A binder for this site on the twitching motility protein PilT, from Marichromatium, faces a surface of mixed chemistry. Small nonpolar side chains, threonines and a phenylalanine lie along helices, with acidic residues nearby. Covering nonpolar surface is generally favorable, but any polar group that loses its water needs a new partner.

Target sequence: MSDTPKALFDVTVLTAAMTTESAGNDPARAAFTLVTDGRVRGYVCASAIDALHDFLARSQGQRQARGALDRLRTLFEIAPVDAGIVDAAIGLGWDYFDDALTHECARAQGLDYLITVNPEDFPGSALKVQPPEAFVRELHG

The starting design is an 82-residue minibinder: MSEIAELIARLLERNPEIPVIRVDASDPSGRKALFFFYRDGGEPVIKAVSRGRIESVRLDGAAEFASEYPDSLLEALRERLA

A model of the two together, with the target as the first chain:
């Protein structure tokens, strides 16, 4: 069937995948490549975009940051954030609100996976919360 | 300047062609953090990512910032400079 897996990539995986220093064997880069190859429908939470832009712009320049975001938007869909998602994230009561917001963004969008370097920060999730190396193994396996 | 700050400064000096240097570290429980080092307006900057956000740390405060990852971060920095 045409059920391409839908996965949200959190900021830990996106920052790792989008830096030029981390090449070759990097699991975050490998997971990103699954989206590039059409094997996975990639999503990024709308709340992460501003932080990603600021990071890239300050580290590599405005032109590079805009180009990277343009390419990201060509490959990834945005998972939106509205008041209901914010309220749901507050209601989780997690220690780290950015993780709660990311999680509720993915849940509200009906995604299958949440890809993060620290799955333990998403306790009790109904999503398949996986580190990038496990995600890559599962999709290849 | 702390040992961590000196190692970061040296790493940036040795690799001027790399716009962002990444070093991975883990705390004692195995939680991971990504550290990114670069120059912003000529000044060294540290960004840390371990929880759904990108956090900034000044170079002169690097030791306090890195207190959660002290052995792992030092080991990773020394390996990159070896």
């Amino acid at each position: 069937m045409s059920d391409t897996p839908k996965a949200l990539f959190d900021v830990t995986v996106l920052t790792a995948a989008m830096t030029t220093e981390s090449a070759g064997n990097d699991p975050a880069r490998a997971a990103f490549t699954l989206v590039t190859d059409g094997r996975v429908r990639g999503y990024v939470c709308a709340s992460a975009i501003d932080a990603l832009h600021d990071f890239l712009a300050r580290s590599q320049g405005q032109r590079q940051a805009r180009g990277a975001l343009d390419r990201l938007r060509t490959l990834f869909e945005i998972a939106p954030v509205d008041a209901g998602i914010v309220d749901a994230a507050i209601g989780l009561g997690w220690d780290y609100f950015d993780d709660a917001l990311t999680h509720e963004c993915a849940r509200a969008q009906g995604l299958d996976y949440l890809i993060t370097v620290n799955p333990e920060d998403f306790p009790g999730s109904a999503l398949k919360v996986q580190p990038p190396e496990a995600f890559v193994r599962e999709l290849h396996g | 300047m702390s040992e961590i700050a000196e190692l970061i400064a040296r790493l940036l000096e040795r690799n001027p062609e790399i716009p962002v240097i990444r070093v991975d570290a883990s705390d004692p429980s195995g939680r991971k953090a990504l550290f990114f080092f670069y120059r912003d307006g000529g000044e060294p900057v540290i960004k840390a990512v371990s929880r759904g956000r990108i956090e900034s740390v000044r170079l002169d405060g690097a030791a306090e910032f890195a207190s959660e990852y002290p052995d792992s971060l030092l080991e990773a920095l020394r390996e990159r400079l070896a």

All structures and binding outcomes described here come from computation, and none has been measured. Each candidate is made from the best design so far and compared with it.

## Candidate 1: Arg22

The first mutation is arginine 22 to glutamate. In the binder's first strand, this arginine rests against target Ala16 and forms a salt bridge with Asp26. Predicted affinity decreases sharply, and no reliable binding arrangement emerges. A negative charge facing an aspartate probably turns attraction into repulsion, and Arg22 stays.

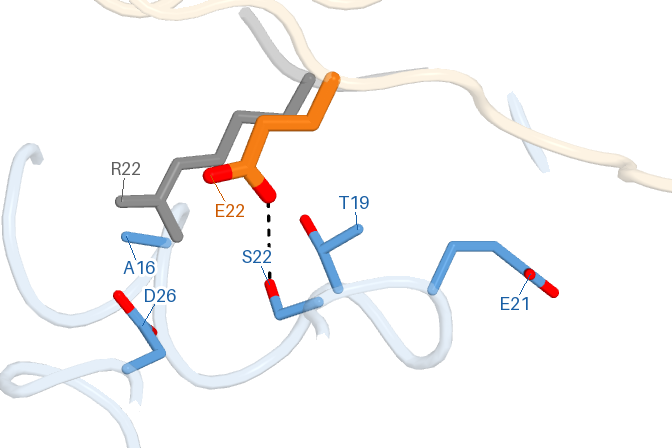
Arginine 22 to glutamate near target Ala16 and Asp26, with the old side chain gray, the new one orange and target residues blue. Here and below, any dashes link polar atoms that lie close in one sampled model; the text counts only contacts that most of the models share.

## Candidate 2: Lys47 and Val49

This candidate changes lysine 47 to leucine and valine 49 to tyrosine, both in the third strand. The lysine touches target Phe55, and the valine touches Val11 and Thr12. Predicted affinity decreases. Both replacements keep those partners, but backbone hydrogen bonds to target Asn118 and Asp99 disappear. The bulkier tyrosine may shift the strand, although the mutations are not tested separately.

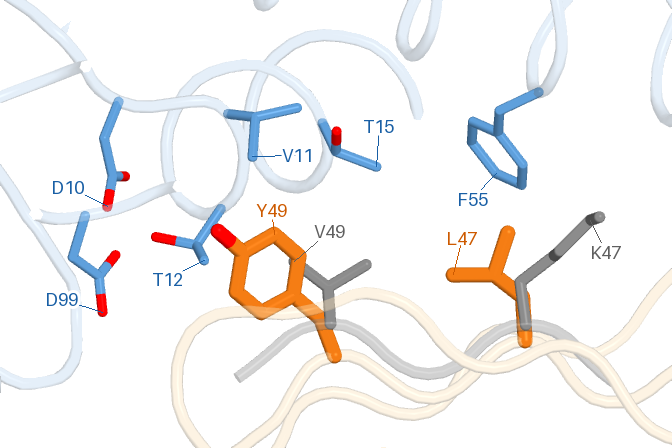
Lysine 47 to leucine and valine 49 to tyrosine, with target Val11, Thr12 and Phe55.

## Candidate 3: Ile18 and Pro19

A binder loop takes two mutations, isoleucine 18 to methionine and proline 19 to aspartate. The isoleucine contacts target Glu21, while the proline only grazes Thr20, Ser59 and Gln60. Predicted affinity is essentially unchanged. Neither new residue holds a lasting contact, suggesting that the old contacts contribute little. The starting design is kept.

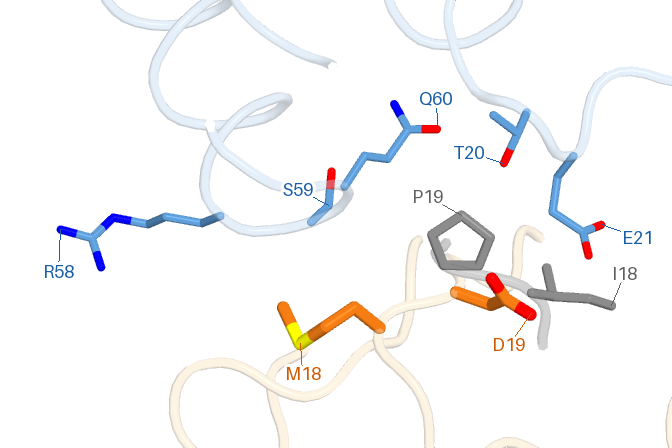
Isoleucine 18 to methionine and proline 19 to aspartate, near target Thr20, Glu21 and Gln60.

## Candidate 4: Leu34, Lys47 and Val49

The mutations are leucine 34 to asparagine, lysine 47 to leucine and valine 49 to asparagine. Together, the original strand residues cover target Val11, Thr12, Ala16 and Phe55. A large decrease in predicted affinity follows, and the binder cannot be placed with confidence. The asparagines are plausible causes, since burying an amide without hydrogen-bond partners is costly.

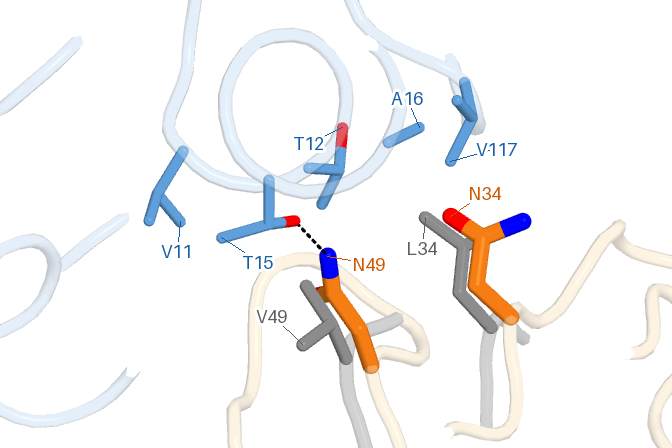
Leucine 34 and valine 49 each changed to asparagine, beside target Val11, Thr12 and Ala16.

## Candidate 5: Arg39, Ser50 and Arg80

This candidate combines arginine 39 to glutamate, serine 50 to aspartate and arginine 80 to tryptophan. Arg39 brushes target Arg58, Ser50 makes a backbone hydrogen bond to target Asn118, and Arg80 pairs with target Glu21. Here predicted affinity decreases. The hydrogen bond and salt bridge are gone, and Asp50 sits near the like charge of target Asp121. These costs apparently outweigh contacts gained elsewhere.

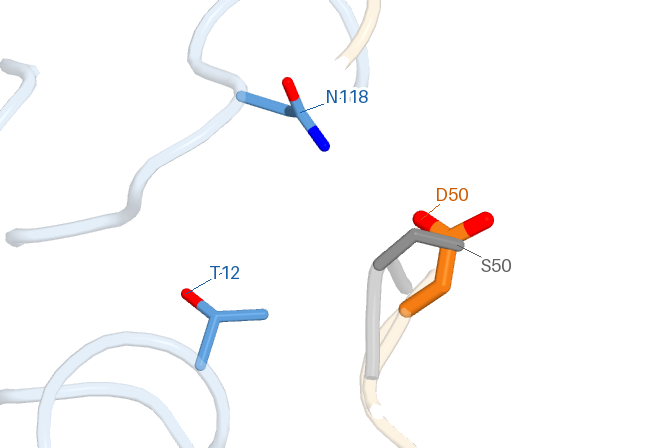
Serine 50 to aspartate, with target Thr12 and Asn118.

## Candidate 6: Ile18 and Phe36

Isoleucine 18 to alanine is paired with phenylalanine 36 to tyrosine. The isoleucine touches target Glu21, and the phenylalanine, in the second strand, lies against Thr15, Thr19 and Phe55. Predicted affinity increases, making this the best design so far.

Tyr36 preserves the ring's contacts and adds hydrogen bonds to target Thr15 and the backbone of Ala16, while Ala18 loses touch with the target. A hydroxyl that finds partners without sacrificing packing is the likelier explanation, though the pair shares the credit.

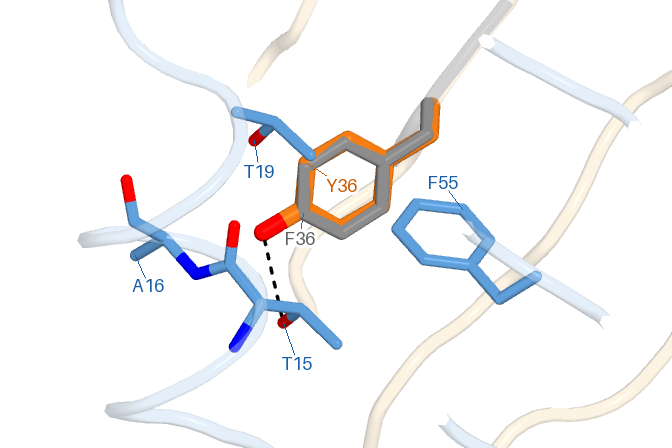
Phenylalanine 36 to tyrosine among target Thr15, Ala16, Thr19 and Phe55.

## Candidate 7: Ile54

The single mutation is isoleucine 54 to alanine, at a fourth-strand position that nestles against target Thr15, Ala51 and Phe55. Predicted affinity decreases steeply. Alanine makes no stable target contact, so its methyl group seems too short to fill this largely nonpolar space.

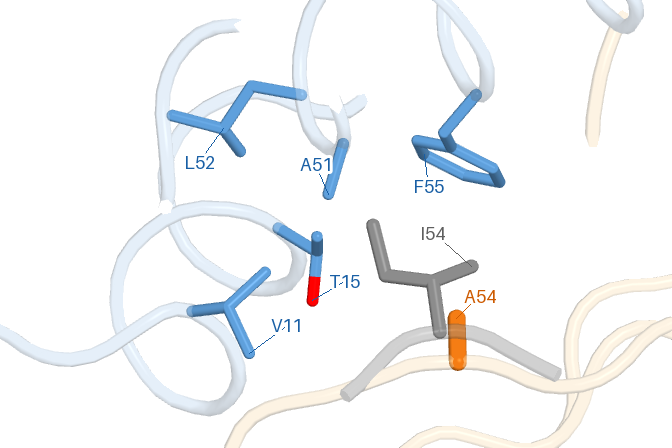
Isoleucine 54 to alanine, facing target Thr15, Ala51 and Phe55.

## Candidate 8: Tyr36 and Ile54

Next come tyrosine 36 to phenylalanine and isoleucine 54 to phenylalanine. Both existing residues touch target Thr15 and Phe55, and the tyrosine hydrogen-bonds to Thr15 and Ala16. The result is a large decrease in predicted affinity. Phe36 lacks those hydrogen bonds, while Phe54 keeps the isoleucine's partners and also reaches target Val11. The missing hydroxyl, an awkward fit for the new ring, or both could be responsible.

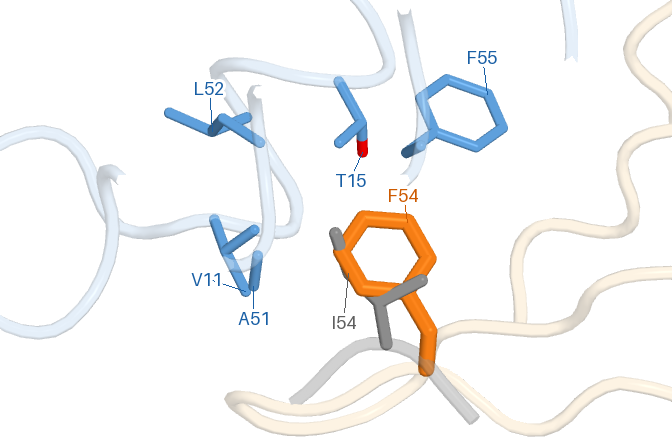
Isoleucine 54 to phenylalanine, with target Val11, Thr15, Ala51 and Phe55.

## Candidate 9: Ala9, Ala33 and Pro70

This candidate changes alanine 9 to glutamate in the first helix, alanine 33 to isoleucine in the second strand and proline 70 to serine in the third helix. None of the old residues has a persistent target contact. Predicted affinity increases, and all three mutations carry forward.

The new residues also stay off the target, so contacts do not explain the gain. Isoleucine generally suits strands better than alanine, making an effect on the binder's fold one possibility.

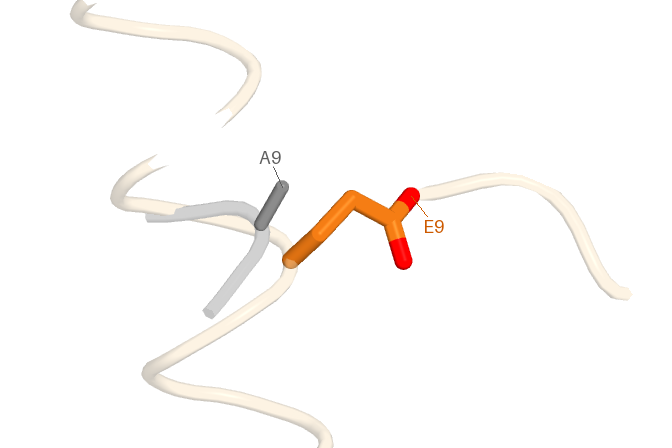
Alanine 9 to glutamate, with no target residue near enough to draw.

## Candidate 10: Arg22

Arginine 22 to glutamate is now tried in the updated design, where the arginine touches target Ala16 and pairs with Asp26. Predicted affinity decreases. Glu22 holds no regular contact with the target. The same direction of change in two backgrounds supports a preference for positive charge opposite target Asp26.

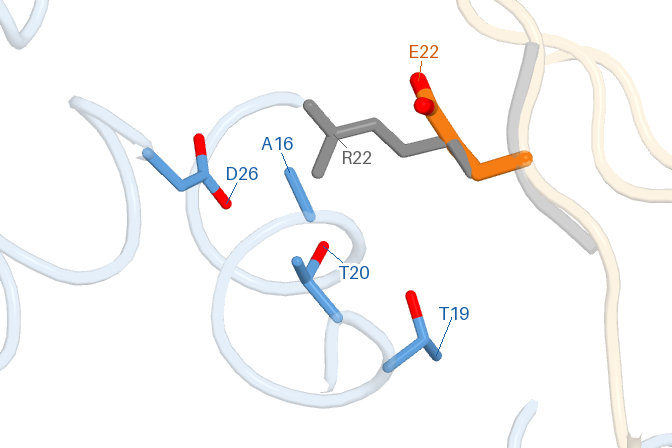
Arginine 22 to glutamate, near target Ala16, Thr20 and Asp26.

## Candidate 11: Tyr36, Val49 and Arg51

The mutations are tyrosine 36 to asparagine, valine 49 to serine and arginine 51 to isoleucine. The tyrosine packs and hydrogen-bonds around target Thr15, the valine covers target Val11 and Thr12, and the loop arginine leans on target Tyr96. Predicted affinity decreases greatly, leaving no trustworthy model of the complex. Small polar residues at 36 and 49 probably remove too much packing surface, though position 51 may contribute.

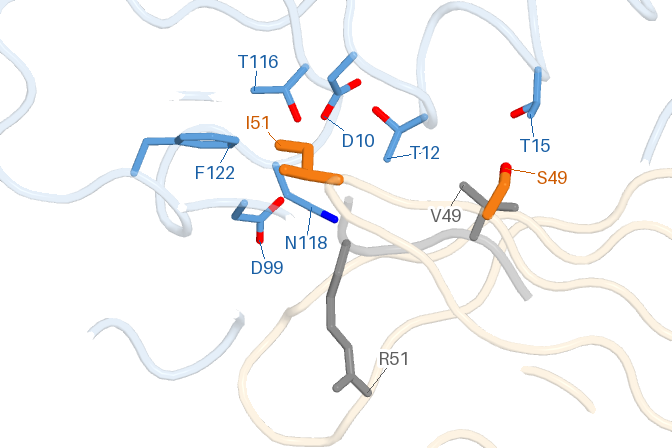
Arginine 51 to isoleucine and valine 49 to serine, overlaid on the earlier design's pose near target Thr12, Asp99 and Asn118.

## Candidate 12: Arg22 and Leu34

Arginine 22 to asparagine accompanies leucine 34 to threonine. The arginine bridges to target Asp26, while the leucine now only skims Thr12, Thr15 and Ala16. There is a sharp decrease in predicted affinity, and the binder's placement becomes uncertain. Short, neutral asparagine cannot replace the salt bridge, which fits the earlier results at 22, but the threonine's share is unknown.

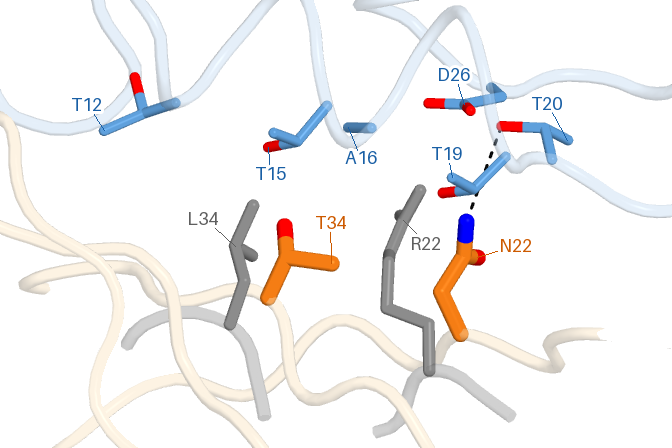
Arginine 22 to asparagine and leucine 34 to threonine, with target Thr12, Ala16 and Asp26.

## Candidate 13: Glu68

Glutamate 68 to aspartate shortens a binder loop residue that has no sustained contact with the target. Predicted affinity increases, and the mutation joins the best design so far. Asp68 keeps the negative charge and likewise does not engage the target, so the contacts offer no explanation.

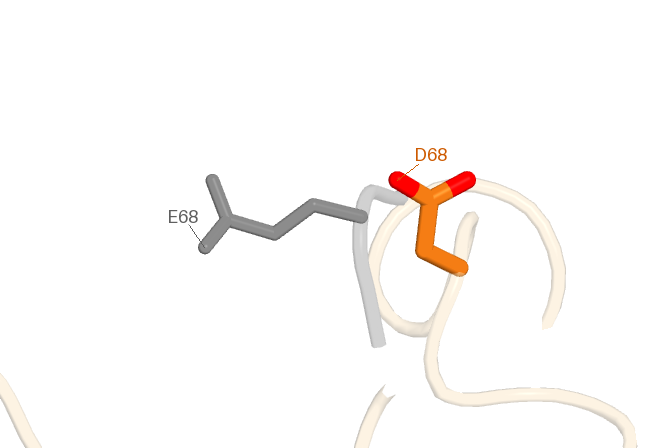
Glutamate 68 to aspartate, with the old binder overlaid on the new pose and no target residue close enough to show.

## Candidate 14: Ala18, Val49 and Ile54

This candidate changes alanine 18 to glutamate, valine 49 to threonine and isoleucine 54 to methionine. The alanine is free of the target, the valine touches target Val11, Thr12 and Thr15, and the isoleucine meets Thr15, Ala51 and Phe55. Predicted affinity decreases substantially. Glu18 finds no partner, Thr49 loses target Val11, and Met54 trades target Ala51 for Val11. Added polarity and altered shape may together spoil the nonpolar fit.

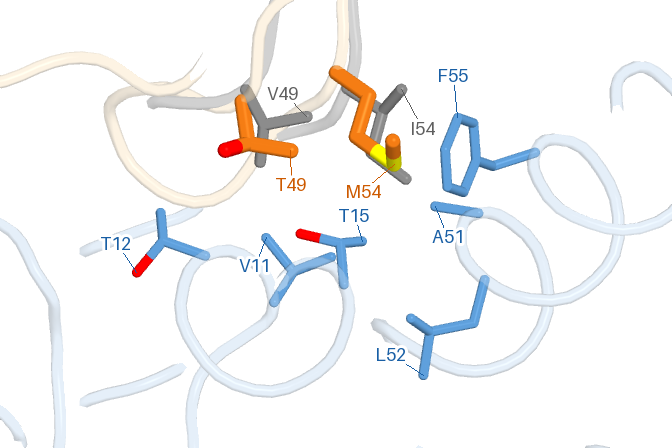
Isoleucine 54 to methionine and valine 49 to threonine, against target Val11, Thr15, Ala51 and Phe55.

## Candidate 15: Ala25

Alanine 25 to valine enlarges a first-strand residue with no consistent target contact. Predicted affinity decreases by a wide margin. Val25 makes no such contact either. Elsewhere, binder Val49 loses target Thr15 and binder Arg22 gains a hydrogen bond to target Thr20. These shifts do not clearly explain the loss, which might reflect crowding within the binder.

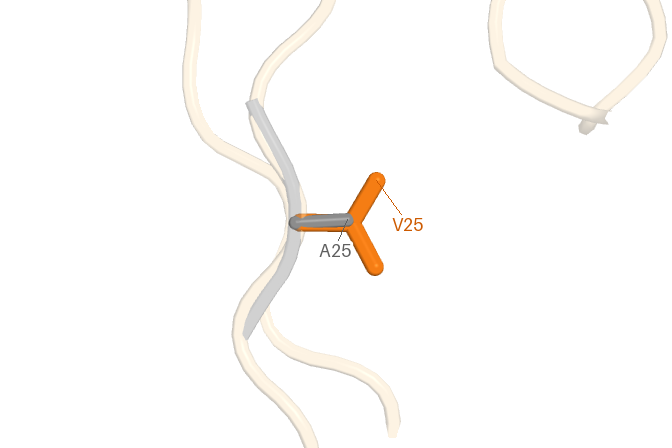
Alanine 25 to valine, with no target residue within drawing range.

## Candidate 16: Lys32, Arg53 and Arg80

The mutations are lysine 32 to glutamate, arginine 53 to methionine and arginine 80 to lysine. On the binder's strands, Lys32 forms a salt bridge with target Glu133 and Arg53 with target Asp98, while Arg80 no longer engages the target. Predicted affinity decreases strongly. Glu32 and Met53 retain the packing contacts, and the backbone bond to target Asn118 survives, but both salt bridges vanish. Lost charge pairing is therefore the likely cause.

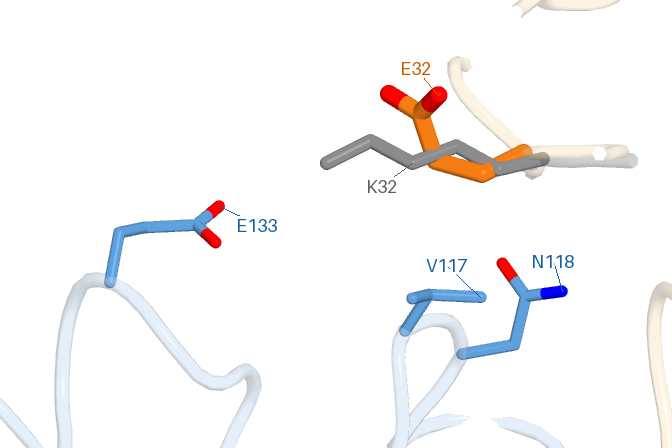
Lysine 32 to glutamate, beside target Val117, Asn118 and Glu133.

## Candidate 17: Arg22, Leu34 and Ile54

This candidate combines arginine 22 to tyrosine, leucine 34 to lysine and isoleucine 54 to leucine. The arginine pairs with target Asp26, the leucine touches Thr12, and the isoleucine contacts Thr15, Ala51 and Phe55. The decrease in predicted affinity is large.

Tyr22 hydrogen-bonds to target Asp26 and Lys34 forms a salt bridge with it, but binder Asp24 also comes close to that acid. Leu54 loses its hold on the target. Repulsion and poorer packing probably outweigh the new polar contacts.

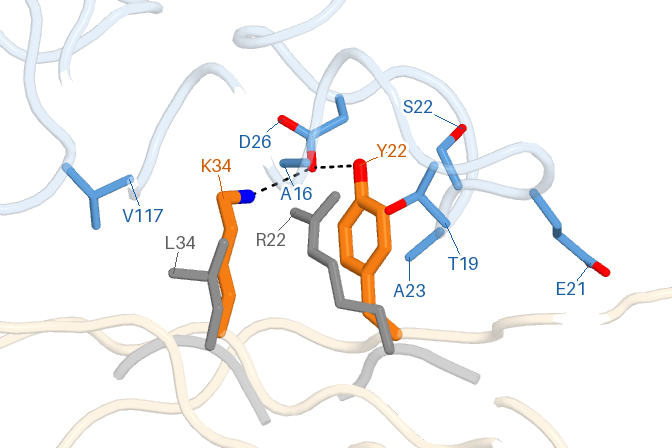
Arginine 22 to tyrosine and leucine 34 to lysine, near target Ala16, Asp26 and Val117.

## Candidate 18: Tyr36 and Arg53

Tyrosine 36 to tryptophan comes with arginine 53 to tyrosine. The existing tyrosine hydrogen-bonds to target Thr15 and Ala16, and the arginine pairs with Asp98. With these mutations, predicted affinity decreases. Both new rings lie against the same parts of the target, but the hydrogen bonds and salt bridge are absent. Aromatic surface appears to be an incomplete substitute for them.

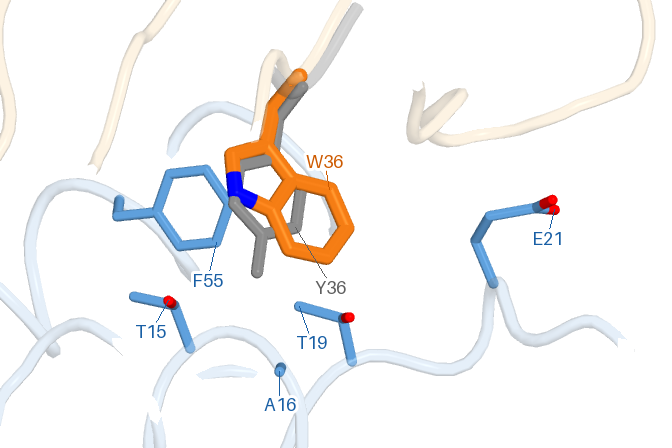
Tyrosine 36 to tryptophan, with target Thr15, Ala16, Thr19 and Phe55.

## Candidate 19: Ile54

Isoleucine 54 to tyrosine replaces the branched side chain that meets target Thr15, Ala51 and Phe55. Predicted affinity decreases sharply. Tyr54 touches target Val11, Ala51 and Phe55 and hydrogen-bonds to Thr15, while binder Tyr36 loses its bond to that threonine's backbone. Taken with the other substitutions at 54, this suggests that isoleucine's particular shape matters more than size or added contacts.

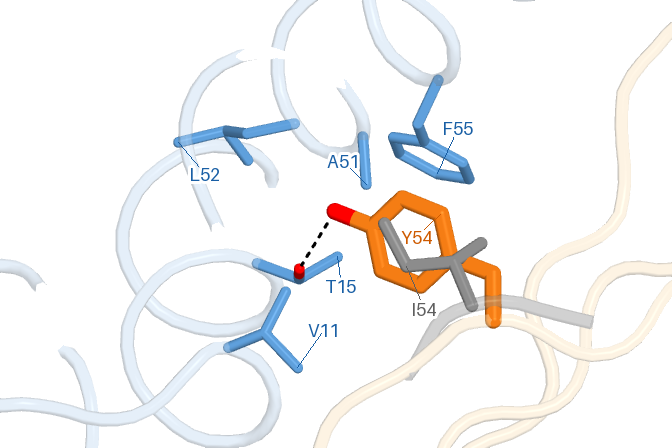
Isoleucine 54 to tyrosine among target Val11, Thr15, Ala51 and Phe55.

## What the predictions favor

Candidate 13 is the best design overall, with a large increase in predicted affinity over the start. It carries Glu9, Ala18, Ile33, Tyr36, Asp68 and Ser70, of which only Tyr36 steadily touches the target in the confidently modelled interface.

Final sequence: MSEIAELIERLLERNPEAPVIRVDASDPSGRKILFYFYRDGGEPVIKAVSRGRIESVRLDGAAEFASDYSDSLLEALRERLA

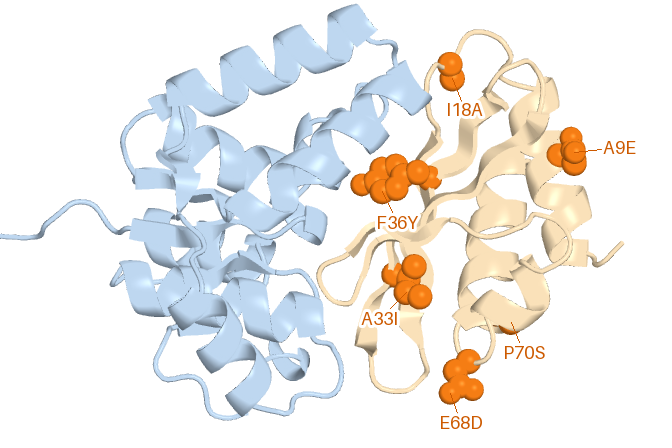
The final complex, with the target pale blue, the binder pale orange and side chains that differ from the start as orange spheres.

The predictions favor a binder whose strands lay closely fitting side chains across target Val11, Thr12, Thr15, Ala51 and Phe55. Isoleucine at binder position 54 has the most direct support. Evidence from combined mutations points to nonpolar Val49 and Leu34, and to tyrosine at 36, which both packs and hydrogen-bonds to the target helix.

Around this center, they favor positive charges facing the target's acids: binder Arg22 opposite Asp26 and, less directly tested, Lys32 opposite Glu133 and Arg53 opposite Asp98. Binder Arg31 also pairs with target Asp121, though it is never mutated.

The changes to avoid are acidic residues near those acids, small polar residues in the packed center, and a different size or shape at 54. Positions off the interface also need checking, since a mutation as modest as alanine 25 to valine can greatly decrease predicted affinity.